The starting design is a 90-residue minibinder that lays two helices against a nucleotidase from a Halanaerobiaceae bacterium. Its first helix supplies most of the interface, setting basic side chains against acidic target residues and nonpolar ones against small hydrophobic patches, while the second runs alongside. All structures are predicted, and every effect on binding is judged from those models rather than measured.

Target sequence: MSLARIIGIDIDGVITDETHINENIWHNALCNYLGYEIPRVKDSYYFDEAYDLPGEIIIDFLEKNIANIYAEVKLAAGARETITYLYNNEFEIHLITAREPEFEKITRKWLEDHQIPYTSLSHDENKAPLALEKGISLFLEDNACNSEALASYNIPVILFDKFHNRHLKENSIIKRVNNWTEAKKLIQEYYSL

Starting binder sequence: MSEEEEEEREYESRIKLRKLRILRKYLNDAIIEFEVLIRKLENLPDDDDEEREELIEELEEVIEKIEEYLELIKKYIEKFREFLEEVKKR

Here is the predicted structure of the unmutated complex.
């Protein structure tokens, strides 16, 4: 009846700082891999579309650089403070990431180095069934398709604004935020904190 | 076989596995996008021809992504088969 304090949180683009105006680590790594500067030409989640490059080039780039990017990406402003606040208010914090299991040690080390408290860490691209199974009552995401999938299971979503998700319209179950300050306000309203 | 050659062959195999895993993720994301677009199309009012045409165009783009990722998967699997044929000769 009352909302259980069980929150699902994506890692990349939510806890990590991946905005283009903050010297995006993915962009810089791609330019370094290519040996020259290349602009983003499309607001796409897929790097081959975003930069208009052959898929095989992007797959090679990712294969060679993704582990280092995961190890070195910056923490999003306000993420540690808000997650710690929730944890101290008796929330279960379930981190669900599309990162492959081979990156578990890198991911756990990064979370520990940034002092992010959490109840569990799961590696699953199909987040909505797992979120339902865990009893998650609210999910923080930046991916439009994942957000729509979560919404289709009646799981409310806080959507972190990114170029690649601006085509997704808000509704009664998907609410857009620009940062962790706005996300915290919505979380407090949703759980009557 | 030298220790260095074994490490390089193991490394080559791991690189192909990581590429396949990345492609699996991209393919899975594209399939989810496909499902979402199908639902939008099914729920569209019959008299909204402009939005229907836009959704169909988006579906065609997603299909092209799926086809590209499938071709890359086939390419990397064939390279791995070539590796297995070499292993068999030892």
């Amino acid at each position: 009846m009352s909302l259980a304090r069980i929150i699902g949180i994506d890692i990349d683009g939510v806890i990590t700082d991946e905005t283009h105006i903050n010297e995006n680590i993915w962009h810089n790594a791609l330019c370094n891999y290519l040996g020259y500067e290349i602009p983003r030409v499309k607001d796409s989640y897929y790097f081959d579309e975003a930069y208009d490059l052959p898929g095989e080039i992007i797959i090679d780039f990712l294969e060679k650089n993704i582990a280092n990017i995961y190890a070195e990406v910056k923490l999003a402003a306000g993420a540690r403070e808000t997650i710690t606040y929730l944890y101290n208010n008796e929330f279960e914090i379930h981190l669900i990431t599309a990162r492959e299991p081979e990156f578990e040690k890198i991911t756990r080390k990064w979370l520990e180095d940034h002092q992010i408290p959490y109840t569990s860490l799961s590696h699953d691209e199909n987040k909505a069934p797992l979120a339902l199974e865990k009893g998650i009552s609210l999910f923080l995401e930046d991916n439009a398709c994942n957000s729509e999938a979560l919404a289709s299971y009646n799981i409310p979503v806080i959507l972190f604004d990114k170029f690649h998700n601006r085509h997704l319209k808000e509704n009664s179950i998907i609410k857009r935020v620009n940062n962790w300050t706005e996300a915290k306000k919505l979380i407090q309203e949703y759980y009557s904190l | 076989m030298s220790e260095e050659e074994e490490e390089e062959r193991e490394y080559e195999s791991r690189i192909k596995l990581r590429k396949l895993r990345i492609l699996r993720k991209y393919l899975n994301d594209a399939i989810i996008e496909f499902e979402v677009l199908i639902r939008k199309l099914e729920n569209l009012p019959d008299d909204d021809d402009e939005e229907r045409e836009e959704l169909i165009e988006e579906l065609e783009e997603v299909i092209e992504k799926i086809e590209e990722y499938l071709e890359l998967i086939k390419k990397y699997i064939e390279k791995f088969r070539e590796f297995l044929e070499e292993v068999k000769k030892r």

Substitutions are always in the binder, and each mutant is compared with the current lead, initially the starting design.

Lys19Tyr ranks far worse and yields no reliable binding pose. In the first helix, Lys19 forms a salt bridge with target Asp60 and lies against Ile59 and Glu63. A neutral, bulky ring cannot replace that charge pairing, which may explain the result.

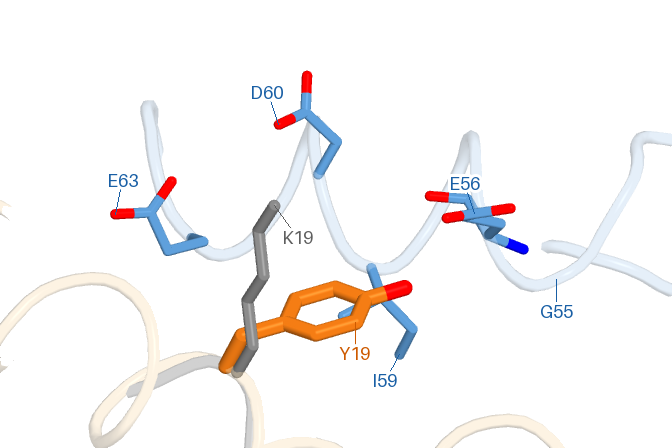
Lys19Tyr is overlaid on the earlier pose near target Ile59, Asp60 and Glu63, with the old side chain gray, the new one orange and target residues blue. Dashes in these pictures mark polar contacts in a single prediction; the discussion ignores those that don't recur across predictions.

Glu68Lys is computed to be favorable and becomes the current lead. Glu68, in the second helix, hydrogen-bonds to the backbone of target Gly55 but sits close to the like-charged Asp48. Lysine gives up that hydrogen bond and forms a salt bridge with Asp48. Turning repulsion into attraction probably outweighs the loss.

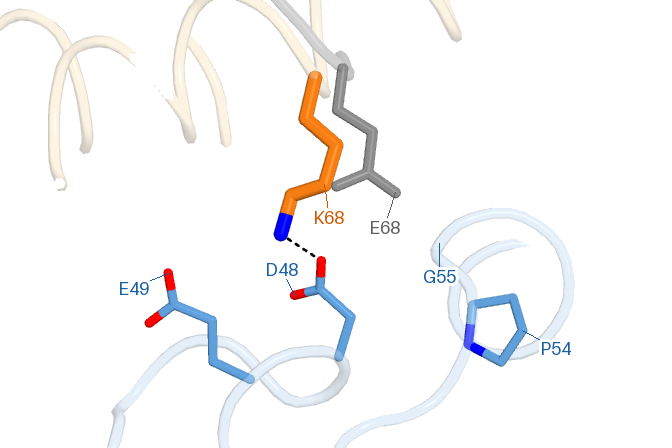
Glu68Lys is shown with target Asp48, Glu49 and Gly55.

Arg18Phe is computed to be strongly unfavorable, and the complex can no longer be modelled with confidence. Arg18 of the first helix pairs with target Glu102, hydrogen-bonds to the Glu63 backbone and rests against Glu63 and Phe103. Phenylalanine could provide packing but neither polar interaction, suggesting that the site needs more than bulk.

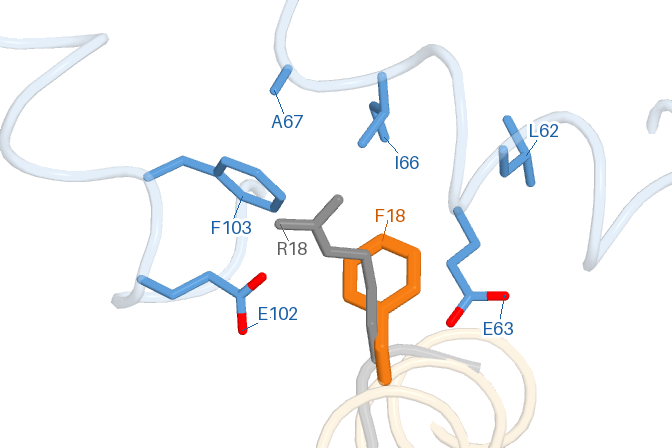
Arg18Phe is shown with target Glu63, Glu102 and Phe103.

Tyr26Lys with Tyr69Trp ranks worse. Binder Tyr26 packs against target Tyr46 and Ile59 and hydrogen-bonds to the Phe47 backbone; lysine retains only Tyr46 and adds a salt bridge to Asp48. On the second helix, Tyr69 touches target Tyr46 and hydrogen-bonds to Asp48, whereas tryptophan finds no stable partner. The binder shifts, bringing its Tyr11 onto the target and pulling its Arg18 away from Glu102 and Phe103. Either substitution could be responsible.

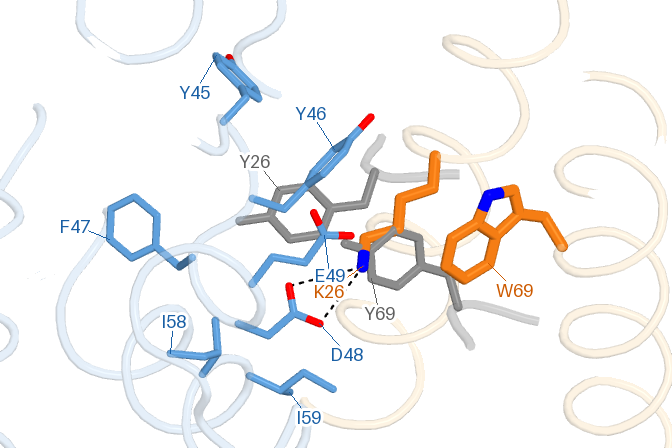
Tyr26Lys and Tyr69Trp are shown with target Tyr46, Phe47, Asp48 and Ile59.

Combining Arg18Tyr and Lys65Asn ranks far worse, leaving the pose uncertain. The substitutions remove the charges that pair with target Glu102 and Glu49, respectively. The result resembles that of Arg18Phe, so an aromatic ring at position 18 may be enough to explain it, but the part played by Asn65 is unresolved.

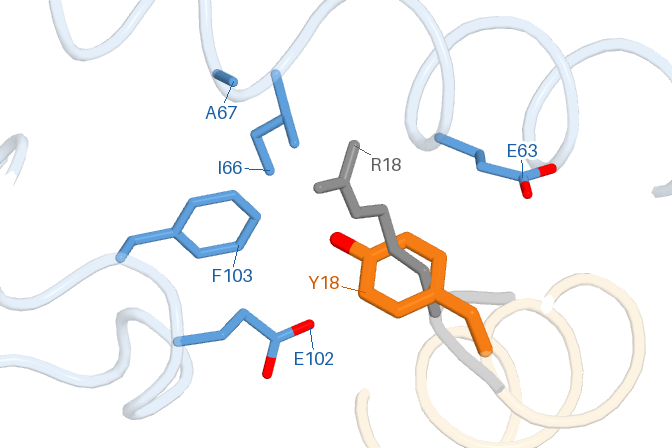
Arg18Tyr is shown with target Glu63, Glu102 and Phe103.

Asn28Phe is computed to be roughly neutral and is not kept. In the current lead, first-helix Asn28 touches target Glu125 and hydrogen-bonds to Asn126. Phenylalanine lies against both, and the added packing may offset the missing hydrogen bond.

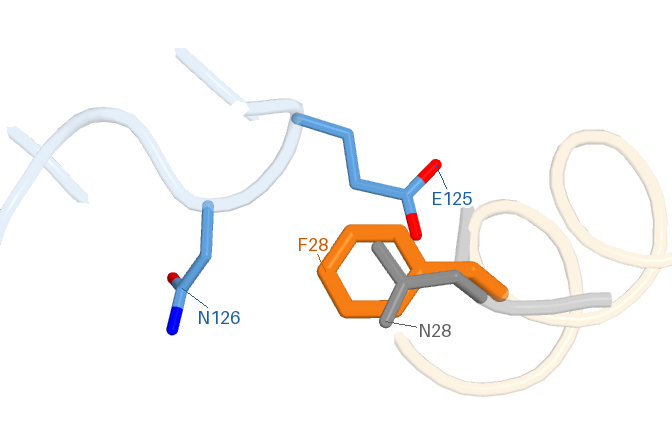
Asn28Phe is shown with target Glu125 and Asn126.

Ile15Ala together with Ile32Leu ranks better, and both first-helix substitutions are carried forward. Ile15 has no persistent target contact in the preceding lead, while the smaller alanine settles against target Glu63. Leucine at position 32 meets target Cys145 just as isoleucine does. Elsewhere, binder Tyr76 gains contact with target Glu56, though some other packing is lost. Alanine and leucine both suit helices better than isoleucine, which may help, but neither can be credited separately.

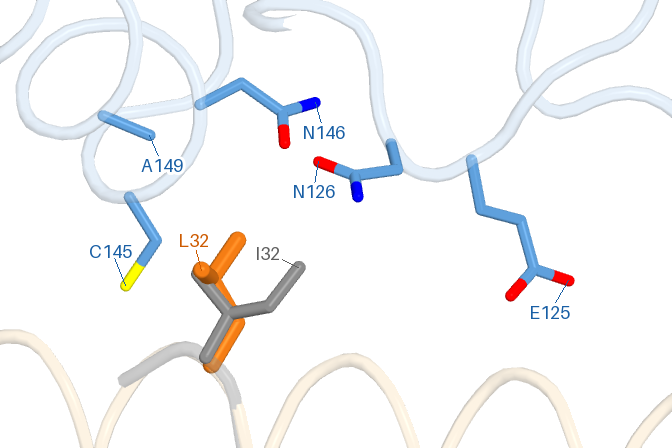
Ile32Leu is shown with target Cys145, Asn146 and Ala149.

Leu23Ile is computed to be favorable and joins the current lead. Both isomers pack from the first helix onto target Ile59. In the mutant, binder Leu72 also reaches Ile59, while Lys75 loses packing against target Glu56. A closer hydrophobic fit around Ile59 is plausible, although the contacts at position 23 do not themselves explain the gain.

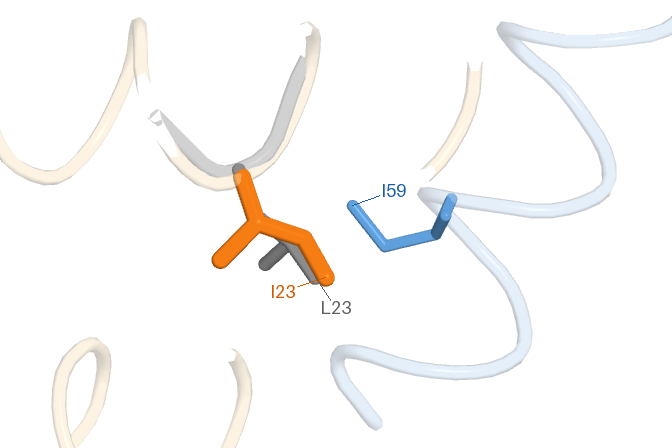
Leu23Ile is shown with target Ile59.

Lys25Glu ranks worse. Lys25, in the first helix, rests on target Ala98, whereas glutamate lies against the acidic Glu100 and Glu125. Although the lysine forms no salt bridge in the current lead, reversing its charge probably introduces repulsion.

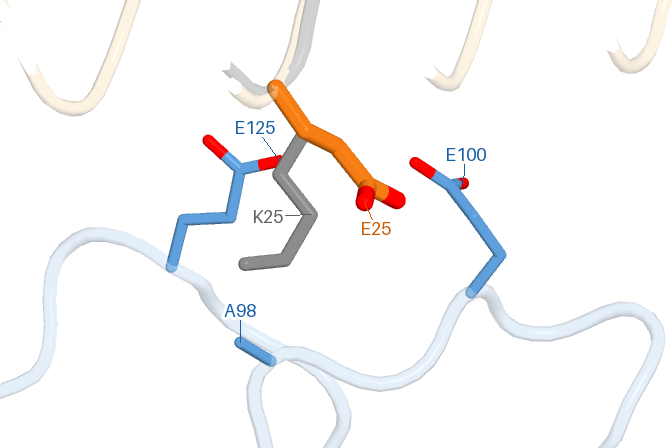
Lys25Glu is shown with target Ala98, Glu100 and Glu125.

The pair Ile23Tyr and Arg24His is computed to be strongly unfavorable, with no dependable pose. Tyrosine puts a large ring where isoleucine meets target Ile59. Histidine, shorter and mostly uncharged, is a poor replacement for an arginine that bridges target Glu100 and Glu125. Crowding, lost charge or both could account for the outcome.

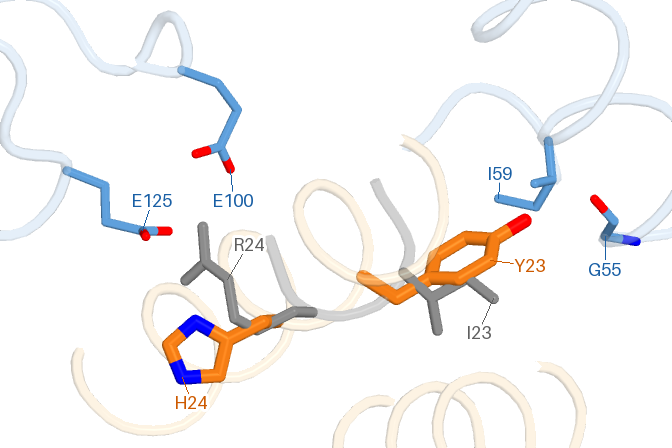
Ile23Tyr and Arg24His are overlaid on the earlier pose near target Ile59, Glu100 and Glu125.

Arg21Gly ranks worse than the current lead. Arg21 lies along target Glu100 and forms a salt bridge with Glu102, while glycine only grazes Glu100. The neighboring binder Arg18 also rearranges, gaining a salt bridge to target Glu63 but leaving Phe103. The missing side chain is a likely cause, and glycine may also loosen the first helix.

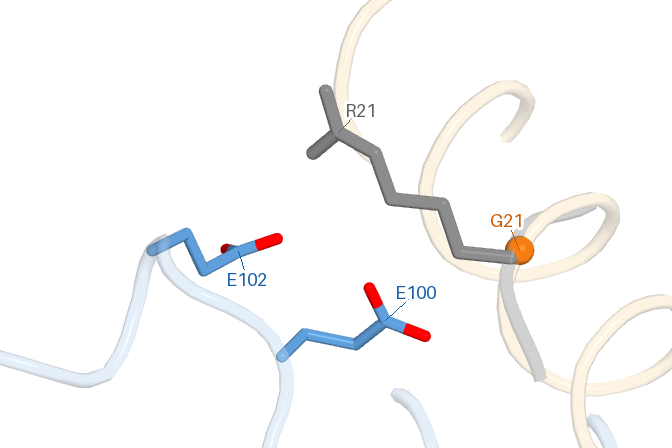
Arg21Gly is shown with target Glu100 and Glu102.

Arg39Leu leaves the ranking essentially unchanged and is not adopted. Toward the end of the first helix, Arg39 touches and hydrogen-bonds to target Ser152, whereas leucine makes no lasting contact. This peripheral interaction appears dispensable.

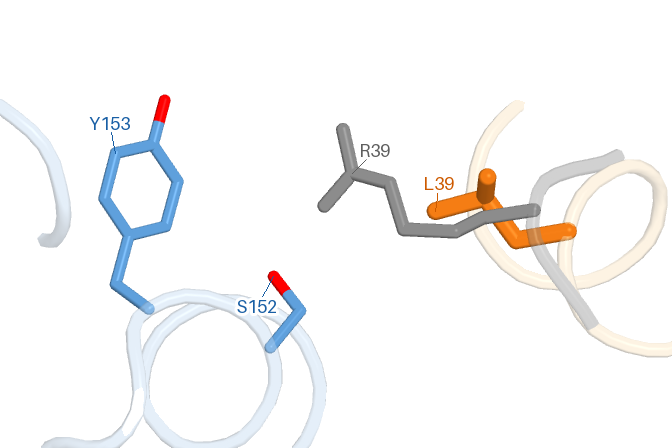
Arg39Leu is shown with target Ser152 and Tyr153.

Arg24Lys ranks about level with the current lead, which retains arginine. Lysine preserves the salt bridges to target Glu100 and Glu125, suggesting that either long, positive side chain serves here.

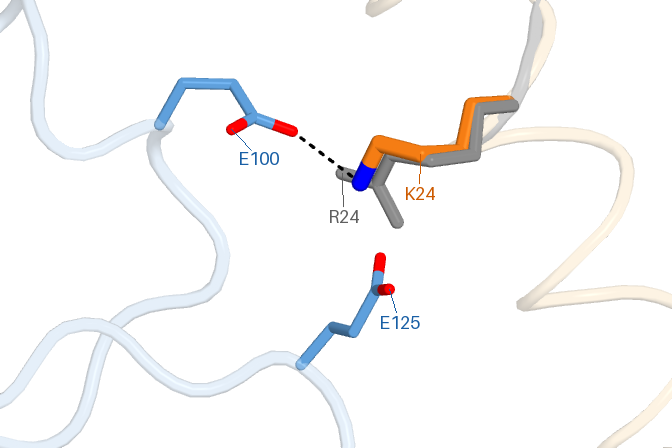
Arg24Lys is shown with target Glu100 and Glu125.

Arg21Gly combined with Asn28Ser is computed to be unfavorable. Glycine again forfeits the salt bridge to target Glu102. Asn28 now hydrogen-bonds to target Glu125, which the shorter serine hardly reaches. Because Arg21Gly ranks worse on its own, no separate penalty can be assigned to serine.

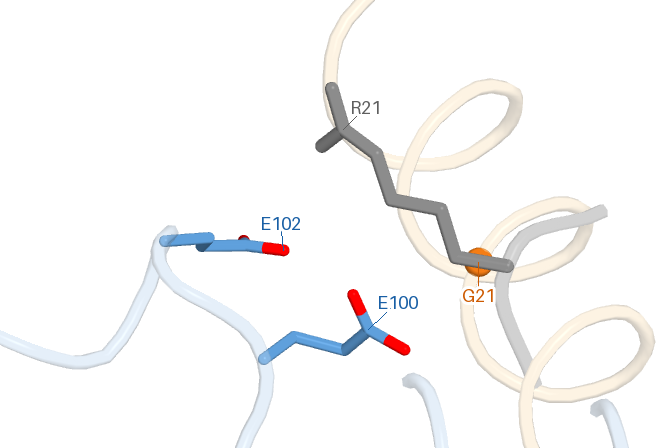
Arg21Gly, from the mutant that also carries Asn28Ser, is shown with target Glu100 and Glu102.

Lys65Glu ranks worse. From the second helix, Lys65 packs against target Tyr46 and forms a salt bridge with Glu49. Glutamate loses both interactions and places a negative charge beside Asp48 and Glu49, probably creating the kind of repulsion that Glu68Lys relieves.

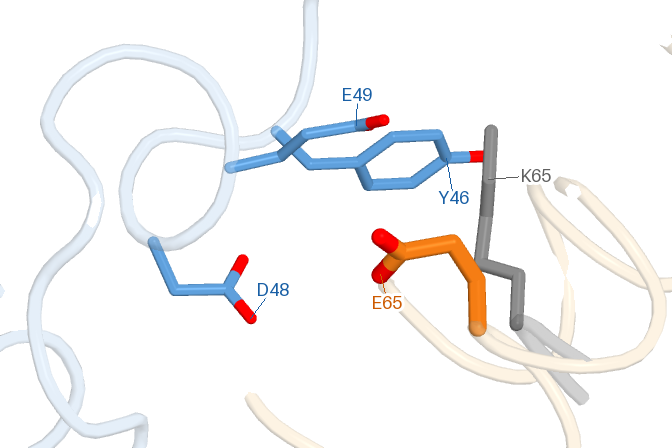
Lys65Glu is shown with target Tyr46, Asp48 and Glu49.

The best design carries Ile15Ala, Leu23Ile, Ile32Leu and Glu68Lys. It ranks far better than the starting design, and its interface is predicted with confidence.

Final binder sequence: MSEEEEEEREYESRAKLRKLRIIRKYLNDAILEFEVLIRKLENLPDDDDEEREELIEELEEVIEKIEKYLELIKKYIEKFREFLEEVKKR

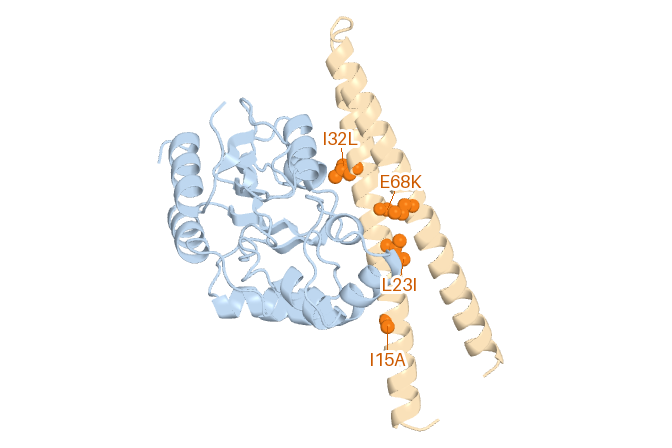
The final complex is shown with the target pale blue, the binder pale orange and side chains that differ from the start as orange spheres.

Against this target, the predictions favor long, positive side chains facing its acidic patches: binder Arg18 and Arg21 at Glu102, Lys19 at Asp60, arginine or lysine at position 24 between Glu100 and Glu125, and Lys65 and Lys68 beside Asp48 and Glu49. They also favor aliphatic packing on target Ile59 from binder Ile22, Ile23 and Leu72, with isoleucine preferred to leucine at position 23. Binder Tyr26 and Tyr69 are worth keeping against target Tyr46, and Ala15 and Leu32 are supported as a pair. Positions 28 and 39 appear more tolerant. The models argue against aromatic rings at binder positions 18 and 19, glycine at 21, and glutamate at 25, 65 or 68, where it meets the target's own negative charge.